The target is a RelE/StbE-family mRNA interferase toxin, or possibly one domain of it, from a type II toxin-antitoxin system in an unclassified Parcubacteria bacterium. Its site is mostly helical, mixing hydrophobic and polar side chains.

Target sequence: MNIIVHPSFKKAYKKRIINNKKLAQKVDERVILFQTDPFHPLLKNHALTGKKQDQRAISATGDYRIVYAPLSDNRALLLDVGTHNQVY

The starting design is a 73-residue minibinder: MTKEEKIELFDEVMDFLAKHMGSKPKEAARIYKKMKKAGLEEEAGLFLHAHAYKDMEAKDKVRKKMEKWIAEN

Here is the predicted structure of the unmutated complex.
């Protein structure tokens, strides 16, 4: 799985993740795992419901989620990162 | 680690970031673990971040920190 980083993901990462080094490392580890095996059981990859067309979420650590949109040609657009309440 | 072994790991890390940022996630994970085994916890985090997001600032920080690590006794 190849990733593309949307500006919204960069903004969320800077606001919510970057200042906690342990959290940032875990988030980045899960991005690498997602690239290797996007449906690895640890990721709990699932479709979002309601307002989110063709968006999915994966679990990072604890309550943290990474939101993405699947694209063609084995690509994923990273859209958001944060706690469940922040991204849903 | 000998100085020669440190230089070898540095070259492997920087060559990978020069050629494969955003790709080859299994090889990225292998290099990440190798860096952590060498005691490079902070540098490994920067390496992973640089690779995952194609972050050139993080790549430059990896280079600078590993250059210092090689220069240490």
């Amino acid at each position: 799985m190849n990733i593309i980083v949307h500006p919204s993901f960069k903004k969320a990462y800077k606001k919510r993740i970057i200042n906690n080094k342990k959290l940032a490392q875990k988030v980045d580890e899960r991005v690498i795992l997602f690239q290797t095996d996007p449906f690895h059981p640890l990721l709990k990859n699932h479709a979002l419901t309601g307002k989110k067309q063709d968006q999915r979420a994966i679990s990072a650590t604890g309550d943290y989620r990474i939101v993405y949109a699947p694209l063609s040609d084995n690509r994923a657009l990273l859209l958001d990162v944060g706690t469940h309440n922040q991204v849903y | 680690m000998t100085k020669e072994e440190k230089i070898e790991l540095f070259d492997e890390v920087m060559d990978f970031l020069a050629k494969h940022m955003g790709s080859k996630p299994k090889e990225a994970a292998r290099i990440y673990k190798k860096m952590k085994k060498a005691g490079l916890e902070e540098e490994a985090g920067l390496f992973l971040h640089a690779h995952a997001y194609k972050d050139m600032e993080a790549k430059d920080k990896v280079r600078k920190k590993m250059e210092k690590w090689i220069a240490e006794n």

All structures and binding effects here come from computation, and none has been measured.

## H49A

Binder H49 packs against target Y13 and hydrogen-bonds to it and to target D28. Does H49A sacrifice binding strength?

Yes, a great deal is predicted to be lost, and no reliable pose emerges. Alanine probably fails because it offers neither the ring nor the hydrogen-bonding nitrogens.

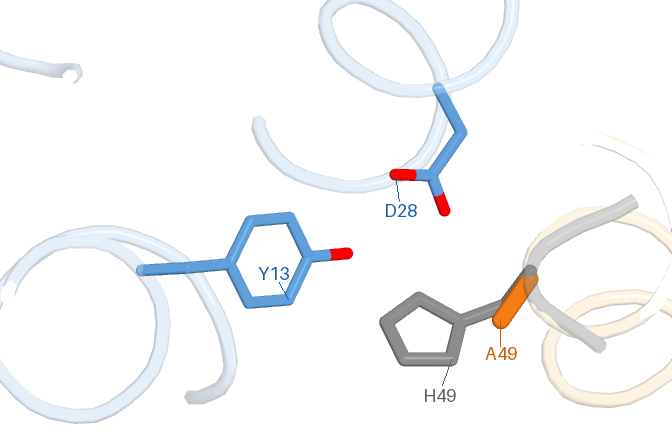
H49A beside target Y13 and D28, with the old side chain gray, the new one orange and target residues blue. Dashes in these pictures mark polar contacts in a single prediction; the description keeps to bonds found in a majority of the models.

## E42D

Binder E42 forms a salt bridge with target K21. Would E42D hurt how this binder sticks?

No, it should actually help. Aspartate keeps the bridge, while binder H51 stops packing on target I32. A shorter side chain may hold the charge more steadily, though the contacts do not establish that. This becomes the current lead.

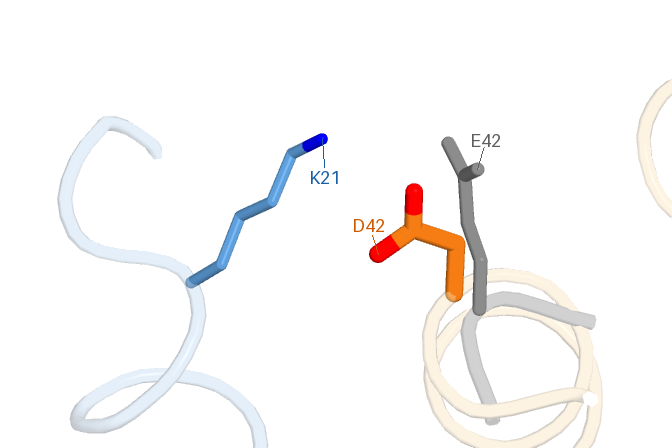
E42D with target K21.

## G45N

Binder G45, in helix 3, only grazes target Q25 and D28. Does G45N help or hurt?

It is predicted to hurt badly. Asparagine merely brushes Q25, and other contacts shift: binder G22 and E41 lose backbone hydrogen bonds to the target, while binder Y32 and A52 gain hydrogen bonds. The added bulk may nudge the binder into a poorer fit.

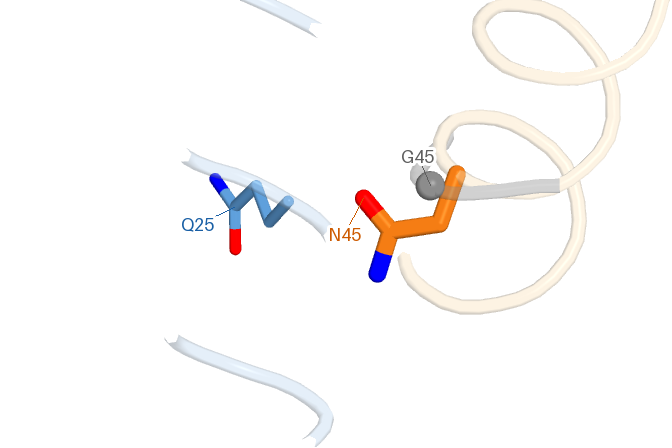
G45N with target Q25.

## K26H, Y32F, A52R and Y53F

Binder K26 rests on target T36, binder Y32 hydrogen-bonds to target E29, and binder A52 skims target V31, I32 and Q35. Binder Y53 lies against target F9, Y13 and V31 and hydrogen-bonds to D28. Do K26H, Y32F, A52R and Y53F together sacrifice strength?

Yes, the predicted loss is large, with no dependable pose. Removing both hydroxyls or putting arginine by a hydrophobic patch could be responsible, but the effects cannot be separated.

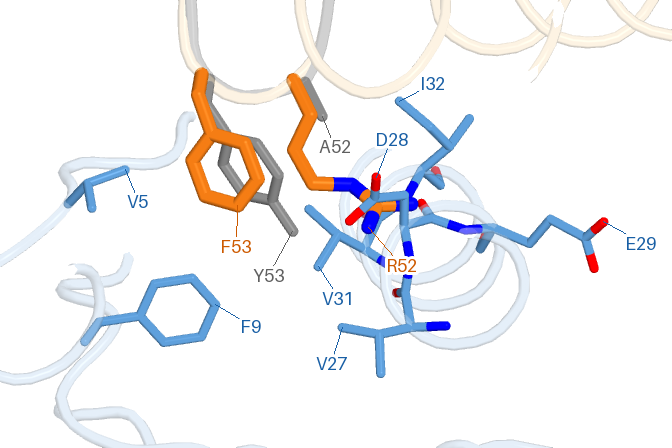
Y53F and A52R laid onto the earlier design's pose, near target F9, D28, V31 and I32.

## H51F

Binder H51 now makes only glancing contact with target I32 and Q35. Would H51F hurt binding?

No, the prediction shows no real effect. Phenylalanine packs on I32, a natural hydrophobic pairing, but that is apparently too little to displace the current lead.

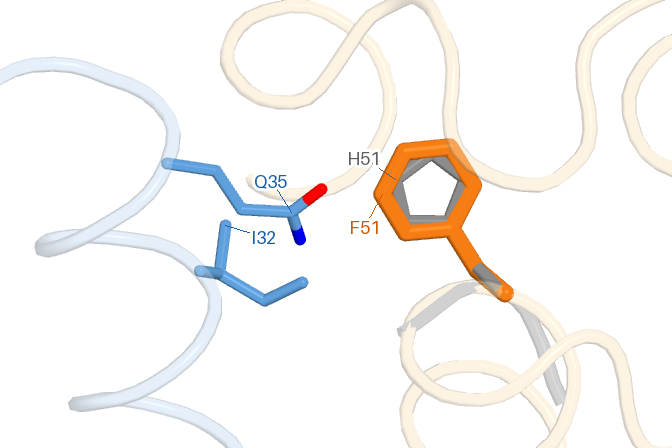
H51F with target I32 and Q35.

## K24N, K26P, L40M and D42E

Binder K24 and L40 sit in loops without steady target contact, while K26 meets target T36 and D42 pairs with target K21. Does combining K24N, K26P, L40M and D42E help or hurt?

It hurts severely in the prediction, leaving the pose uncertain. D42E undoes an earlier gain, but the starting design docks with glutamate there, so the other changes probably contribute. Proline could disturb helix 2.

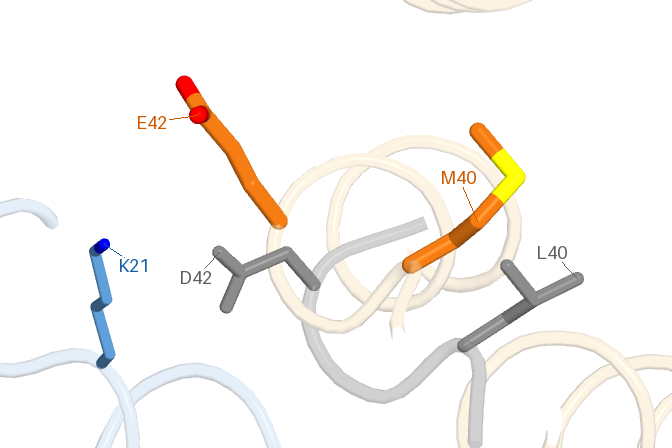
D42E and L40M, with target K21.

## P25W and Y53F

Binder P25 packs on target Q35 and T36, and binder Y53 joins aromatic packing to a hydrogen bond with target D28. Do P25W and Y53F sacrifice strength?

Yes, predicted strength falls. Tryptophan spreads over target I32, L33 and T36. Phenylalanine keeps target F9, Y13 and V31 and reaches I3, but cannot hydrogen-bond to D28. Binder G22 and Y32 also lose hydrogen bonds, so the extra packing seems not to repay the polar losses.

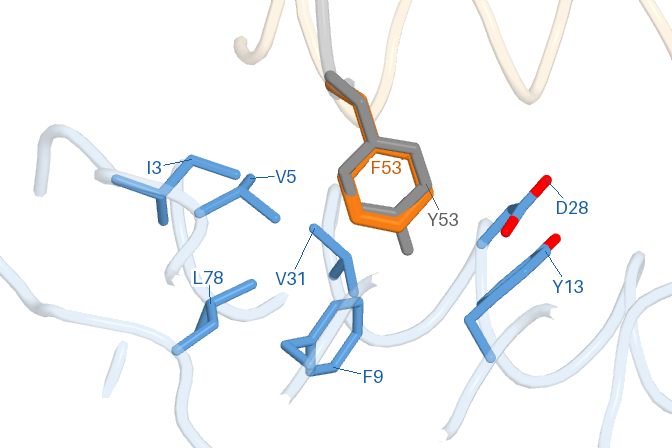
Y53F among target I3, F9, Y13, D28 and V31.

## G45N, H51Y, A52L and K59Q

Binder G45, H51 and A52 lie close to the target's Q25-to-Q35 stretch but hardly engage it, and binder K59 has no steady contact. Would G45N, H51Y, A52L and K59Q hurt binding?

No, together they should help. N45 packs on target Q25, Y51 covers target I32 and Q35 and hydrogen-bonds to Q35, and L52 settles against target D28, V31 and I32. Q59 stays off the interface.

The larger side chains plausibly fill gaps along the target helix, though none can take sole credit. Notice that G45N does poorly alone, so its effect appears to depend on its neighbors. All four changes enter the current lead.

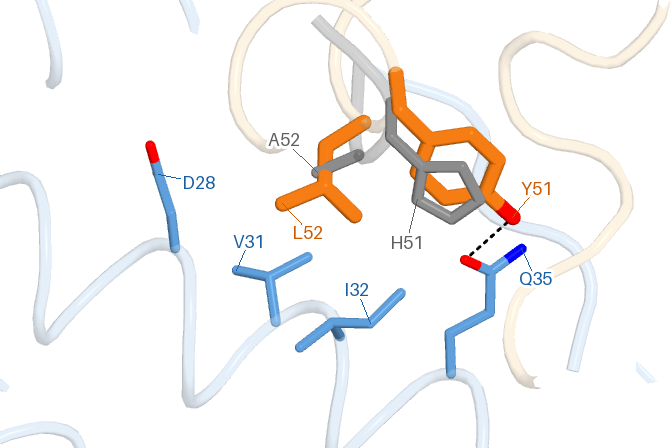
A52L and H51Y against target D28, V31, I32 and Q35.

## L48K and Y51T

Binder L48 packs on target D28, E29 and I32, and binder Y51 on target I32 and Q35. Does pairing L48K with Y51T help or hurt?

The prediction is that it hurts greatly, and no convincing pose remains. Lysine might seem suited to the nearby acids, but both changes probably strip hydrophobic cover from I32.

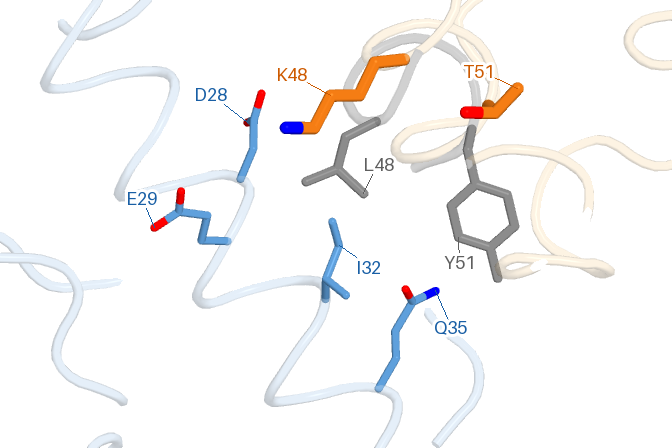
L48K and Y51T with target D28, E29, I32 and Q35.

## K26E

In the current lead, binder K26 just brushes target T36. Does K26E sacrifice strength?

No, predicted strength is preserved. Glutamate packs on T36, suggesting that charge matters little beside this neutral residue. Without a gain, the current lead keeps lysine.

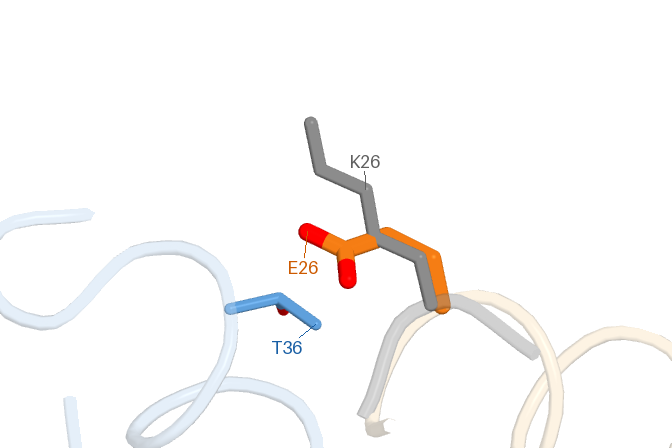
K26E with target T36.

## L48P

Binder L48 sits within helix 3, facing target D28, E29 and I32. Would L48P hurt binding?

Yes, it is predicted to do serious harm, and the binder finds no settled pose. Proline lacks both leucine's reach and the backbone NH a helix needs, so it may spoil packing and shape at once.

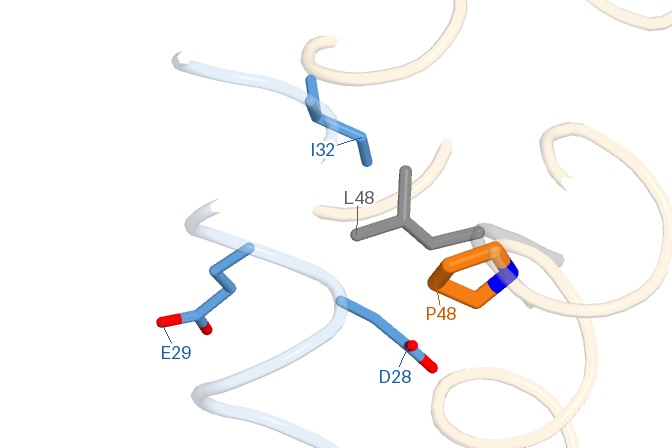
L48P with target D28, E29 and I32.

## M21L, S23Q, K26P and A71K

Binder M21, S23 and A71 have no steady target contact, and K26 lightly touches target T36. Do M21L, S23Q, K26P and A71K help or hurt?

They hurt predicted binding substantially. Contacts at these positions stay much the same, and binder K36 even gains a salt bridge to target E29, so the contacts do not explain the loss. K26P appears in an earlier poor design too, but is never tested alone.

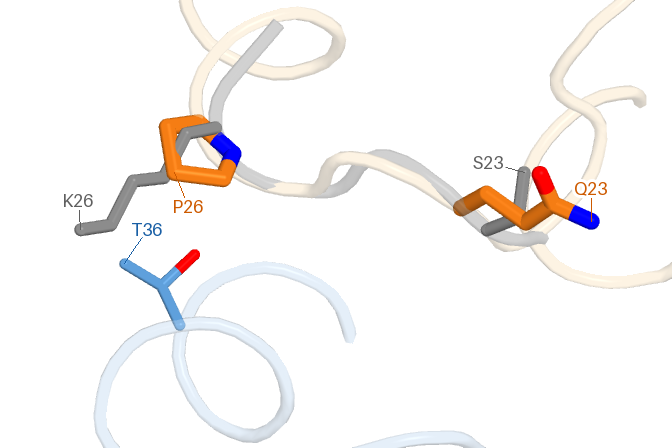
K26P and S23Q, with target T36.

## P25Y

Binder P25, early in helix 2, rests against target Q35. Does P25Y sacrifice strength?

Yes, the predicted cost is heavy, and no trustworthy pose is found. Recalling the design with tryptophan here, we can infer that a large ring crowds this spot, or that proline's rigidity matters.

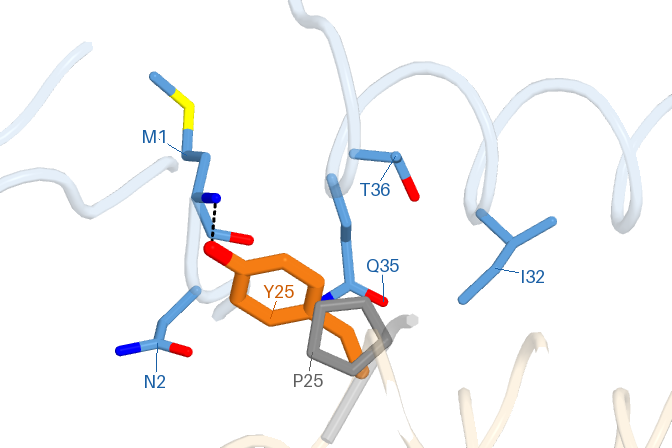
P25Y near target M1, N2, I32, Q35 and T36.

## P25A, Y32R, L48N and L52W

Binder P25 meets target Q35, binder Y32 hydrogen-bonds to target E29, and binder L48 and L52 share target D28 and I32. Would P25A, Y32R, L48N and L52W hurt binding?

Yes, they are expected to hurt badly, with no clear pose. Asparagine may be too short and polar for I32, and tryptophan too bulky, but any of the changes could contribute.

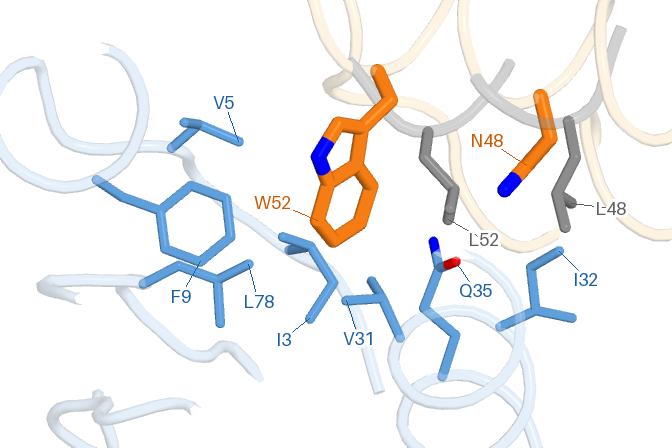
L52W and L48N near target F9, V31, I32 and Q35.

## I7K and D60E

Binder I7 in helix 1 and D60 in helix 4 make no steady contact with the target. Do I7K and D60E help or hurt?

They are predicted to help. Neither new residue engages the target, so contacts offer no explanation. One possibility is a steadier binder fold, since glutamate favors helices more than aspartate does. Both join the current lead.

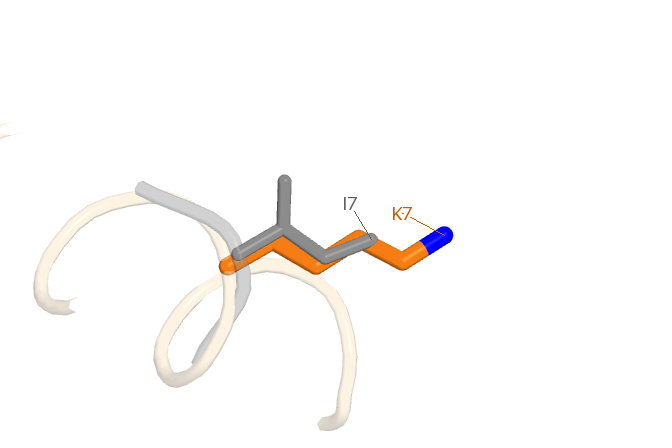
I7K, with no target residue close enough to be drawn.

## N45D and Y51S

Binder N45 packs on target Q25, while binder Y51 covers target I32 and hydrogen-bonds to Q35. Do N45D and Y51S sacrifice strength?

Yes, predicted binding drops sharply, and the pose is unresolved. Serine cannot match tyrosine's reach, and aspartate may be repelled by target D28 and E29. Either could account for the loss.

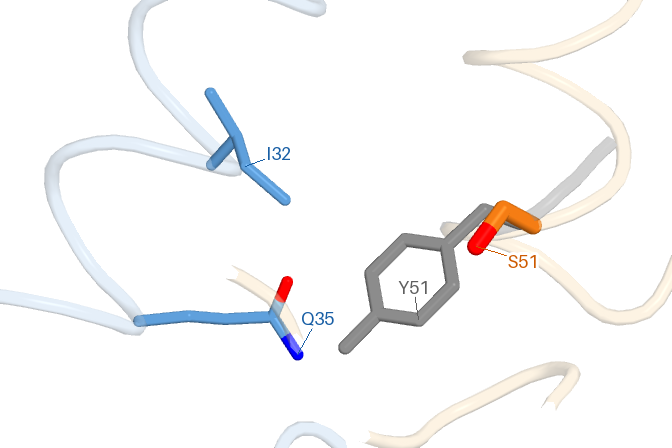
Y51S with target I32 and Q35.

## What the target wants

The best design carries I7K, E42D, G45N, H51Y, A52L, K59Q and D60E. It is predicted to bind far better than the start, with a confidently modelled interface.

Final sequence: MTKEEKKELFDEVMDFLAKHMGSKPKEAARIYKKMKKAGLEDEANLFLHAYLYKDMEAQEKVRKKMEKWIAEN

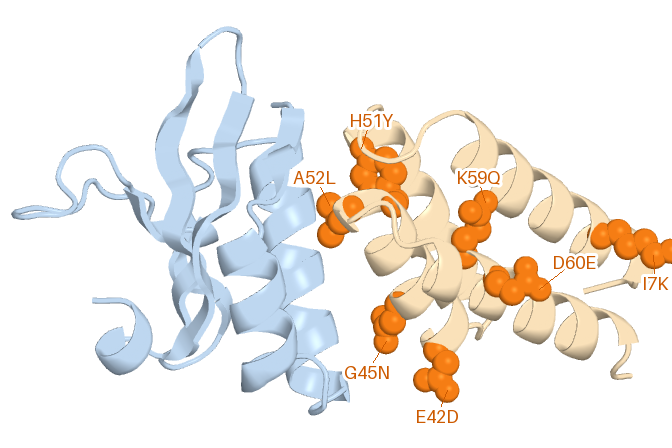
The final complex, with the target pale blue, the binder pale orange and side chains that differ from the start as orange spheres.

The predictions favor an interface carried by binder helix 3. Leucines at 48 and 52 cover the target around I32, and tyrosine at 51 adds packing and a hydrogen bond to target Q35. Binder H49 and Y53 supply rings against target Y13 and polar groups for target D28. Asparagine at 45 suits target Q25, but only alongside its accompanying changes.

Around this core, the predictions favor keeping binder G22 and P25 against target Q35, and binder Y32 against target E29. Binder position 26 accepts lysine or glutamate. Aspartate is preferred at 42, although its bridge to target K21 is not among the final contacts.

The predictions argue against alanine at binder position 49, proline at 48 and a bulky ring at 25. With less certainty, because they come in combinations, they also disfavor polar residues at 48, small ones at 51, proline at 26 and removal of the hydroxyl at 53.